Mutating a minibinder against the catalytic subunit of molybdopterin synthase

The target is the catalytic subunit of molybdopterin synthase from Myxococcia, an enzyme of molybdenum cofactor biosynthesis.

Target sequence: MSDILKLRHFAAAKELAGCETESVPWPQPAMVRDLKTVLAARGGRWEFLARCSRYARADEFLSDADLLHADDEVLVLPPASGGAALATLTMEPIQPGAAERLVELDGTGGIATFVGAVRKHSRGQAVVQLEYSAYAPLALQEMDAICAEAMQRFGLVDARAIHRLGTLQVGEIAVAIACAAPHRQAAFEACQYVIDQLKARAPIWKRETTSDGAVWVGSTP

Starting sequence of the 86-residue binder: NDDDDTSGPLGLTQDELYDFIERLIEAKVGESFEAIVVKSLEIAEKKKRGLEMIAERLLNFKLRAKVEVVRTPDGRYALRITKLPV

The predicted pose of the binder on its target:
């Protein structure tokens, strides 16, 4: 007796899985959200991709609460793009200098950077947990658009933005931006433009928990 | 629970954005639904602008929406979403 769920991967999911089809153990009926958990548990890019994909059975799209039975075939449909030309969303730690290392140096006279890190204290309390979540396909698209706008407005050589998702520890980098320009003033102005626009426009939410148990939800730094 | 919260990006809460997208996906072309009910017209117009910015990006995913502010019978304001053909 086979207690399996059949998956058919598309686009980035096919690349990440290394196969078009696979079977996963499914010993009892369970929801689409449980499948997302199983896939995310694989780690790495699966944490992001499982959360951002749509799921379908035959010609019908599924909601998180829809029940999946053994021998169902579920289509795994990631967004059309998992990355963008200028922007990155990641579940992995951002290293110091990550955005700076991405920018083109030919024609560059100055690089301005911004790094948003998790603070030790917020509103007078110790921060015990910080979590970033996003509607990832739209967040990535918006971040990419903002960088492209900065390049046009300020005559940049290059602009890059990296934002981390998931749970972060104190001192970890949440966002890194680098703007490269022929002259330093444009680089500084562009860098400020990028972070201000990300805060206003990108669908990325910060959930901050302090030692007194308070939870605050807001926009990215 | 403050339905008038505009502190998030685009003036929207995470729940408001996710609800908008999920319901738009499930809707049929030509179908309308009401979401995001607030007490203030000013807040409703701010959230409408936020949804319109999102809707522009959703065209890349073959989803098109019209967003209107409507007055509810109890004197509040709702956002009426209509799914349009792409």
């Amino acid at each position: 007796m086979s207690d399996i769920l059949k998956l058919r991967h598309f686009a980035a999911a096919k690349e990440l899985a290394g196969c078009e089809t696979e079977s996963v153990p499914w010993p009892q009926p369970a929801m689409v959200r449980d499948l997302k958990t199983v896939l995310a548990a694989r780690g790495g890019r699966w944490e992001f991709l499982a959360r951002c994909s749509r799921y379908a059975r035959a010609d019908e799209f599924l909601s998180d609460a829809d029940l999946l039975h053994a021998d169902d075939e579920v289509l795994v449909l990631p967004p059309a793009s998992g990355g963008a030309a200028l922007a990155t969303l990641t579940m992995e730690p951002i290293q110091p200098g990550a955005a700076e290392r991405l920018v083109e140096l030919d024609g560059t006279g100055g690089i301005a950077t911004f790094v948003g890190a998790v603070r030790k204290h917020s509103r007078g309390q110790a921060v015990v947990q910080l979590e970033y979540s996003a509607y990832a396909p739209l967040a990535l698209q918006e971040m990419d658009a903002i960088c492209a706008e900065a390049m046009q407005r300020f005559g940049l050589v290059d602009a890059r933005a990296i934002h981390r998702l998931g749970t972060l520890q104190v001192g970890e980098i949440a966002v890194a931006i680098a703007c490269a320009a022929p002259h330093r003033q444009a680089a500084f102005e562009a860098c400020q433009y990028v972070i201000d626009q990300l805060k206003a426009r990108a669908p990325i939410w910060k959930r901050e928990t302090t030692s007194d148990g308070a939870v605050w939800v807001g926009s990215t730094p | 629970n403050d339905d008038d919260d505009t502190s998030g990006p685009l003036g929207l809460t995470q729940d408001e954005l996710y609800d908008f997208i999920e319901r738009l996906i499930e809707a049929k072309v030509g179908e309308s639904f009401e979401a995001i009910v607030v007490k203030s017209l000013e807040i409703a117009e701010k959230k409408k602008r936020g949804l319109e910015m999102i809707a522009e990006r959703l065209l890349n995913f073959k989803l098109r929406a019209k967003v209107e502010v409507v007055r509810t019978p109890d004197g509040r304001y709702a956002l009426r979403i209509t799914k349009l053909p792409v």

The site on the target includes strand residues Ser133, Ala134 and Trp205, loop residues Tyr135 and Pro203, and helix residues Pro137, Leu138, Gln141, Glu142 and Arg201. The binder meets it with an N-terminal loop and two helices. All structures here are computed, and every statement about binding rests on a predicted interface rather than a measurement. Each mutant is made from, and compared with, the baseline, meaning the best design so far.

We begin with L10F. In the binder's loop, Leu10 packs against target Arg201 and forms a backbone hydrogen bond with Ala200. Probably, L10F leaves the binder holding the target about as tightly as before. Phe10 rests on Arg201 and Pro203, but the hydrogen bond is gone. These changes may offset each other, and the baseline stays as it is.

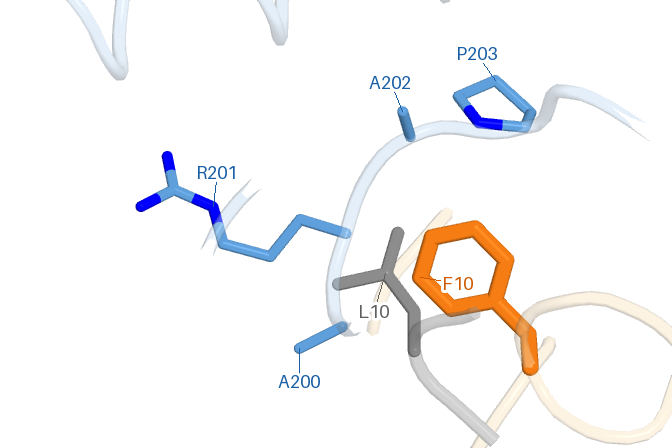
L10F beside target Ala200, Arg201, Ala202 and Pro203, with the old side chain gray, the new one orange and target residues blue. Throughout, dashed lines are the polar contacts of just the one model drawn; the text counts only contacts that most of the models share.

In Q14E, the residue replaced is Gln14 of the binder's first helix, which hydrogen-bonds to target Ser133 and packs on Trp205. Predicted binding under Q14E is improved. Glu14 keeps both interactions and adds a salt bridge to target Arg207. Glutamate has nearly the shape of glutamine, so it plausibly supplies a complementary charge without disturbing the fit. This mutant becomes the baseline.

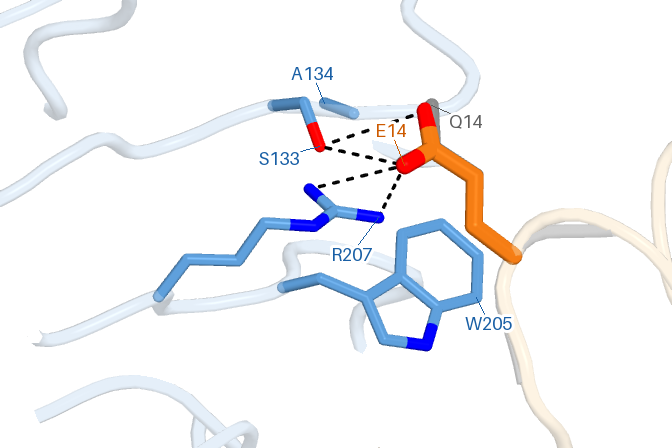
Q14E with target Ser133, Ala134, Trp205 and Arg207, the old binder overlaid on the new pose.

Here S7V+E26L is examined. Binder Ser7, in the loop, hydrogen-bonds to the backbone of target Val217, while Glu26, in the first helix, only grazes Gly44. Predicted binding is diminished by the pair. Val7 merely brushes Val217, and Leu26 finds no lasting partner. Valine has no hydroxyl to supply the hydrogen bond, which may matter, but the two effects cannot be separated. Neither mutation is kept.

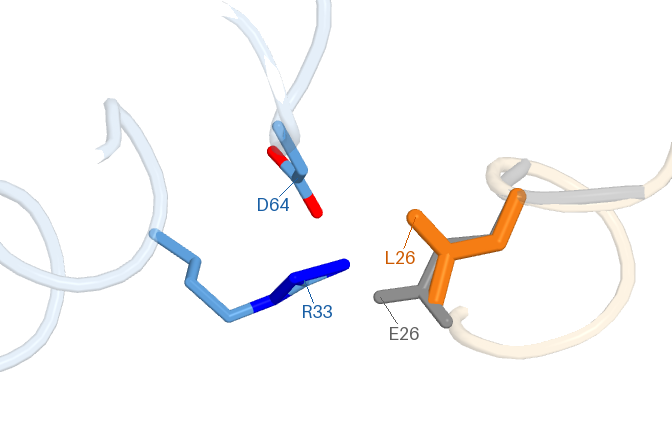
E26L with target Arg33 and Asp64, the old binder overlaid on the new pose.

The mutant D15E+I25K alters the first helix, where Asp15 has no consistent contact with the target and Ile25 packs against target Glu47. If both mutations are made, the binder is expected to bind better. Glu15 still has no steady partner, and Lys25 only skims target Tyr135, so the contacts do not explain the gain. Glutamate generally favors a helix more than aspartate, and lysine tolerates solvent better than isoleucine, but neither mutation can be credited alone. Both enter the baseline.

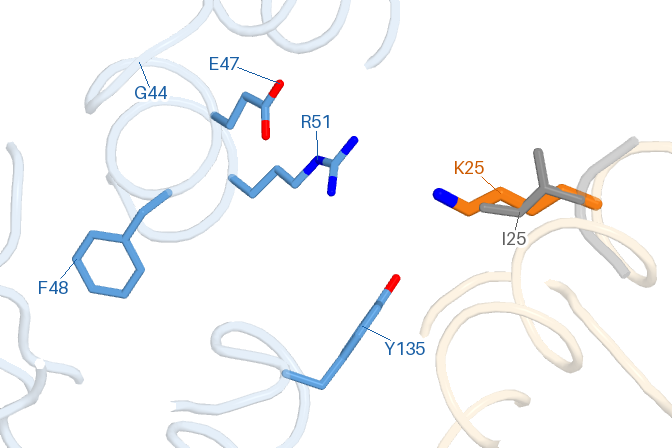
I25K with target Gly44, Glu47, Phe48, Arg51 and Tyr135.

Consider L17F, at a first-helix leucine that packs against target Tyr135 and Trp205. Probably, it leaves the binder holding the target less tightly. Phe17 keeps those partners and also reaches Leu138 and Pro203, but the binder shifts. Its Pro9, Leu58 and Asn60 lose their packing on target Ile204, Leu138 and Gln141, respectively. The ring seems too bulky for this space, and Leu17 is retained.

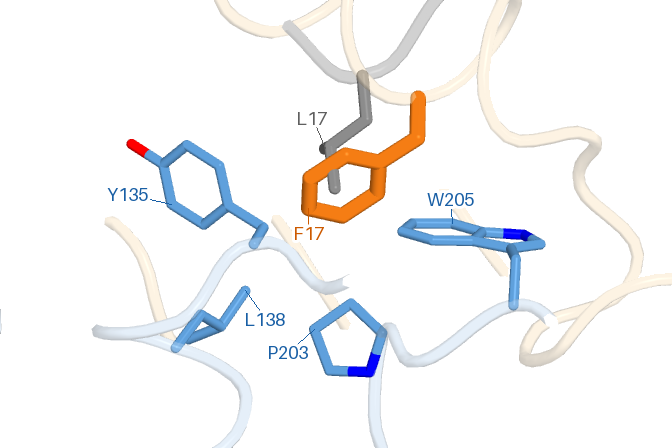
L17F among target Tyr135, Leu138, Pro203 and Trp205.

S7N+I54T replaces binder Ser7, hydrogen-bonded to the backbone of target Val217, and Ile54, which packs on target Leu138 from the second helix. Modelled binding under this pair is impaired. Asn7 makes no stable contact, Thr54 scarcely reaches Leu138, and the pose moves. A smaller, more polar threonine should cover a leucine less well, although the lost hydrogen bond could equally be responsible. The baseline is unchanged.

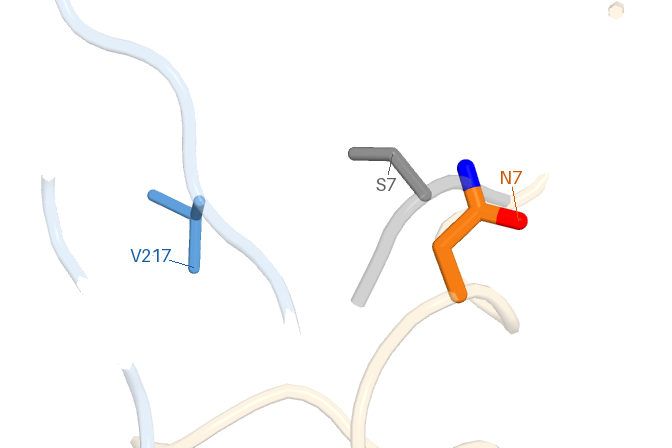
S7N with target Val217.

Here E22F is examined, at a first-helix glutamate that makes only glancing contact with target Tyr135. Predicted binding is diminished by it. Phe22 does not settle against the target, and binder Pro9 loses its packing on Ile204. The contacts offer no clear cause, though a hydrophobic ring without a partner is generally a poor substitute for a solvated charge. Glu22 stays.

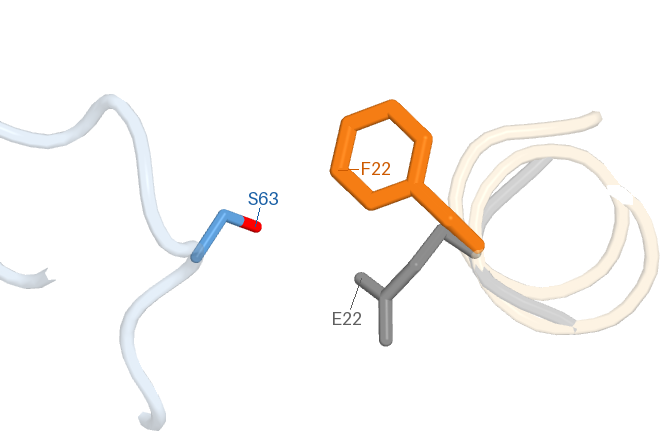
E22F with target Ser63, the old binder overlaid on the new pose.

F61M changes a second-helix phenylalanine that lies against target Pro137 and Leu138. If it is made, the binder is predicted to bind about equally well. Met61 touches Leu138 only lightly, which suggests that the ring's packing is not essential. With no gain, the baseline keeps Phe61.

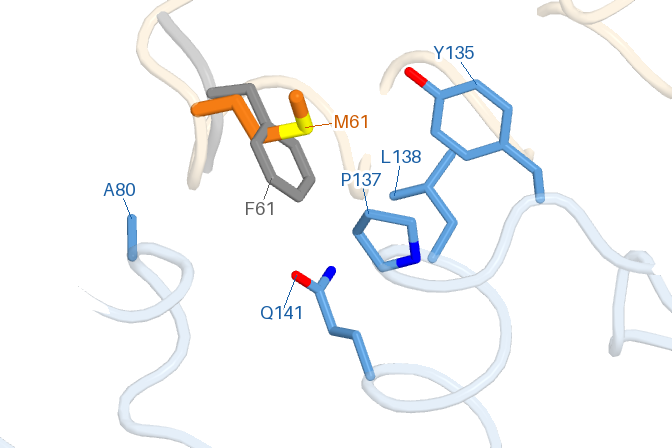
F61M with target Ala80, Tyr135, Pro137, Leu138 and Gln141.

E22F+A35V combines mutations of binder Glu22, which grazes target Tyr135, and Ala35, a first-strand residue without steady target contact. Probably, the pair leaves the binder holding the target less tightly. Neither new side chain engages the target, and packing is lost between binder Pro9 and target Ile204 and between binder Arg57 and target Glu142. The result resembles E22F alone, so A35V apparently offers no rescue. Both are discarded.

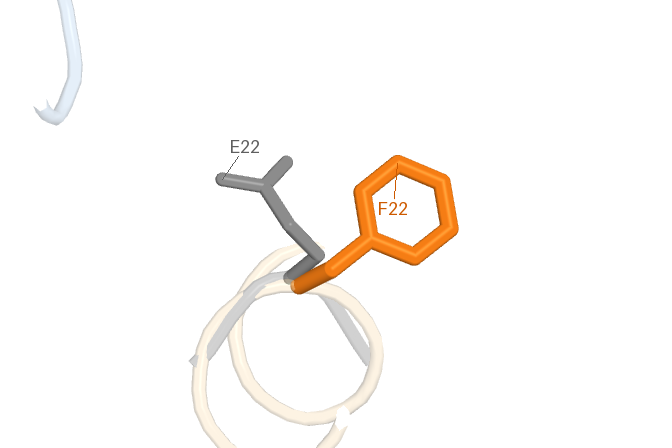
E22F, with the old binder overlaid on the new pose and no target residue near enough to draw.

L12S+T13M falls in the loop leading into the first helix. Binder Leu12 hydrogen-bonds through its backbone to target Trp205, which Thr13 just touches. Predicted binding under this pair is severely impaired. The binder adopts a different pose, with Met13 on target Arg207 and Ser12 lacking any steady contact. Serine has the same backbone groups as leucine, so the lost bond suggests that the original side chains help position the loop, though which matters more is unknown. The pair is dropped.

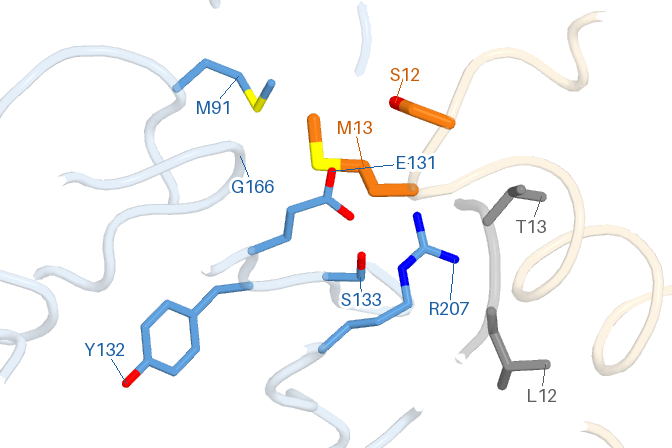
L12S+T13M with target Met91, Glu131, Tyr132, Ser133, Gly166 and Arg207, the old binder overlaid on the new pose.

Here R57H is examined. Arg57, in the second helix, hydrogen-bonds through its backbone to target Gln141, packs and forms a salt bridge with Glu142, and lies near the similarly charged Arg201. Predicted binding is greatly diminished by the mutation. His57 hydrogen-bonds to Gln141 and Glu142, but the salt bridge is absent and the pose shifts, taking binder Leu58 off target Leu138 and Pro9 off Ile204. The short, rigid side chain may reach its partners only at the expense of packing elsewhere. The baseline stands.

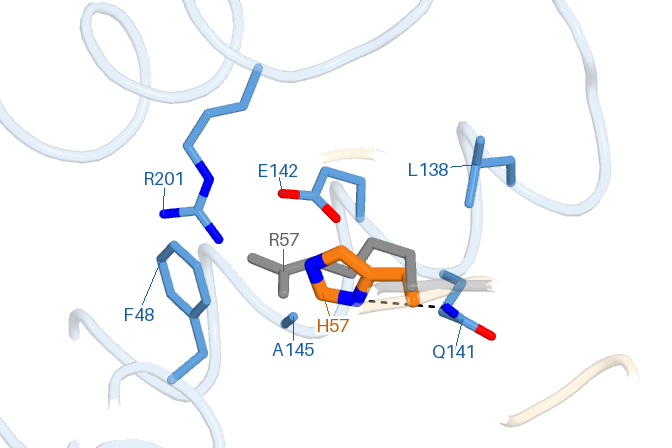
R57H with target Phe48, Leu138, Gln141, Glu142, Ala145 and Arg201.

R57Q replaces the same arginine, with its attraction to target Glu142 and its proximity to Arg201. If this mutation is made, the binder is expected to bind better. Gln57 keeps the backbone bond to Gln141, packs on Leu138 and Glu142, and hydrogen-bonds to the backbone of Arg201. The salt bridge thus appears dispensable. Histidine also removes the charge clash, so that relief is probably not the whole explanation; glutamine's flexibility and well-placed amide seem to matter. R57Q joins the baseline.

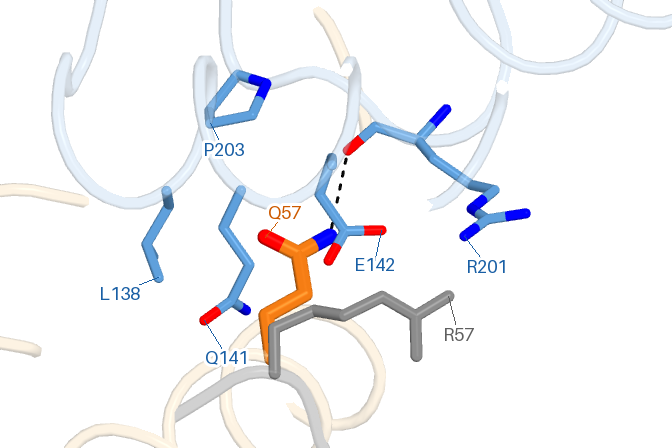
R57Q with target Leu138, Gln141, Glu142, Arg201 and Pro203.

L17F is now made on this baseline, where Leu17 still packs against target Tyr135 and Trp205. Probably, it leaves the binder holding the target much less tightly. The ring again adds Leu138 and Pro203 as partners, and again the pose shifts, this time separating binder Ile54 from Leu138 and Pro9 from Ile204. Crowding would account for the result in both backgrounds. Leucine remains.

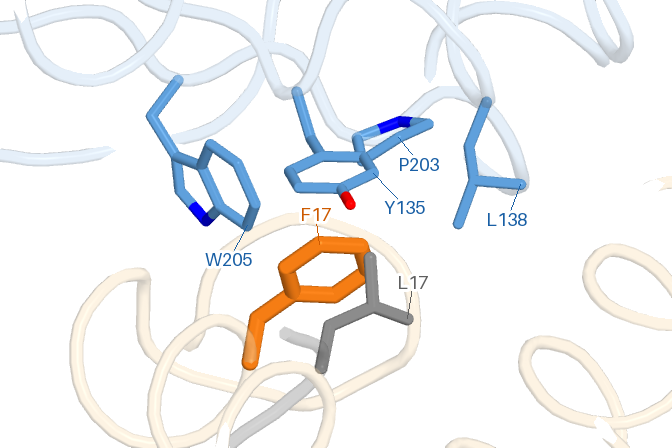
L17F in the Gln57 background, among target Tyr135, Leu138, Pro203 and Trp205.

E22F is also made on this baseline, in which binder Glu22 sits near the negative charge of target Asp64. Modelled binding under E22F is strongly impaired. Phe22 removes that possible repulsion but again makes no lasting contact. The contacts leave the large loss unexplained, and Glu22 is kept.

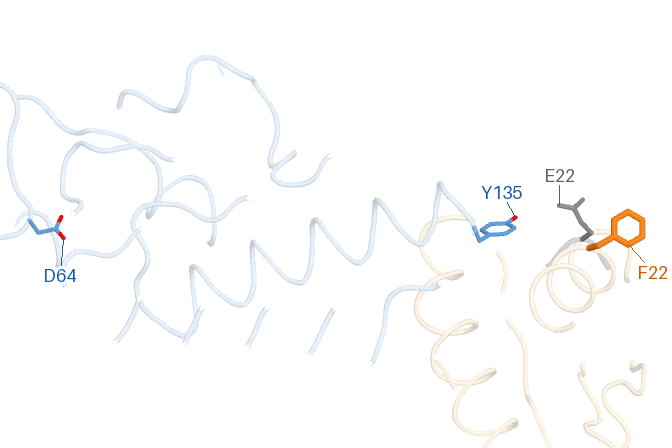
E22F with target Asp64 and Tyr135.

Here P9Y is examined. In the binder's loop, Pro9 nestles against target Pro203, Ile204, Trp205 and Ser219. Predicted binding is greatly diminished by the mutation. Tyr9 packs on Arg201, Ala202, Pro203 and Trp205 and hydrogen-bonds to the backbone of Arg201. The pose shifts, binder Gln57 loses its own bond to that backbone, and Ile54 and Leu58 leave target Leu138. The large ring seems to compete with Gln57 and displace the second helix, so Pro9 is retained.

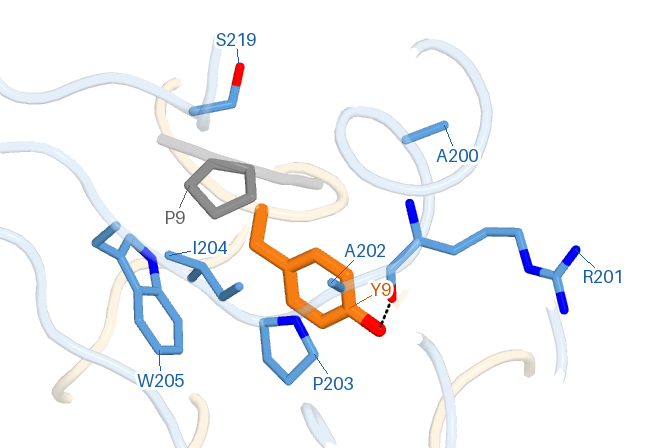
P9Y with target Ala200, Arg201, Ala202, Pro203, Ile204, Trp205 and Ser219.

The best design overall is therefore Q14E+D15E+I25K+R57Q. It is predicted to bind far better than the starting design, and its interface is modelled with confidence.

Final sequence: NDDDDTSGPLGLTEEELYDFIERLKEAKVGESFEAIVVKSLEIAEKKKRGLEMIAEQLLNFKLRAKVEVVRTPDGRYALRITKLPV

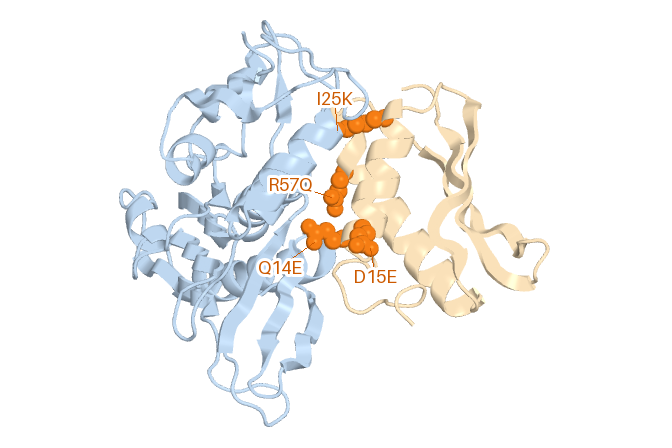
The final complex, with the target pale blue, the binder pale orange and side chains that differ from the start as orange spheres.

The predictions favor a binder that covers the target's Trp205, Tyr135 and Leu138 with closely fitting side chains. Around Trp205, that means compact Pro9, a loop that preserves the backbone hydrogen bond of Leu12, and leucine at binder position 17. Binder Tyr18 and Ile21 cover Tyr135, while Ile54 and Leu58 cover Leu138, although these were not varied singly. Position 61 accepts phenylalanine or methionine, and position 10 leucine or phenylalanine.

Among polar positions, the predictions favor glutamate at 14, which bonds to target Ser133, although its salt bridge to Arg207 is not seen in the final model. At 57 they favor a neutral, flexible glutamine between target Glu142 and Arg201, with binder Asn60 bonding to Gln141 nearby. Glu15 and Lys25 are favored as a pair. They disfavor large aromatic rings at 9, 17 and 22, histidine at 57, and the paired mutations that replace Ser7 or Leu12. On this target, extra contacts at one position appear to be a poor bargain when they move the rest of the binder out of place.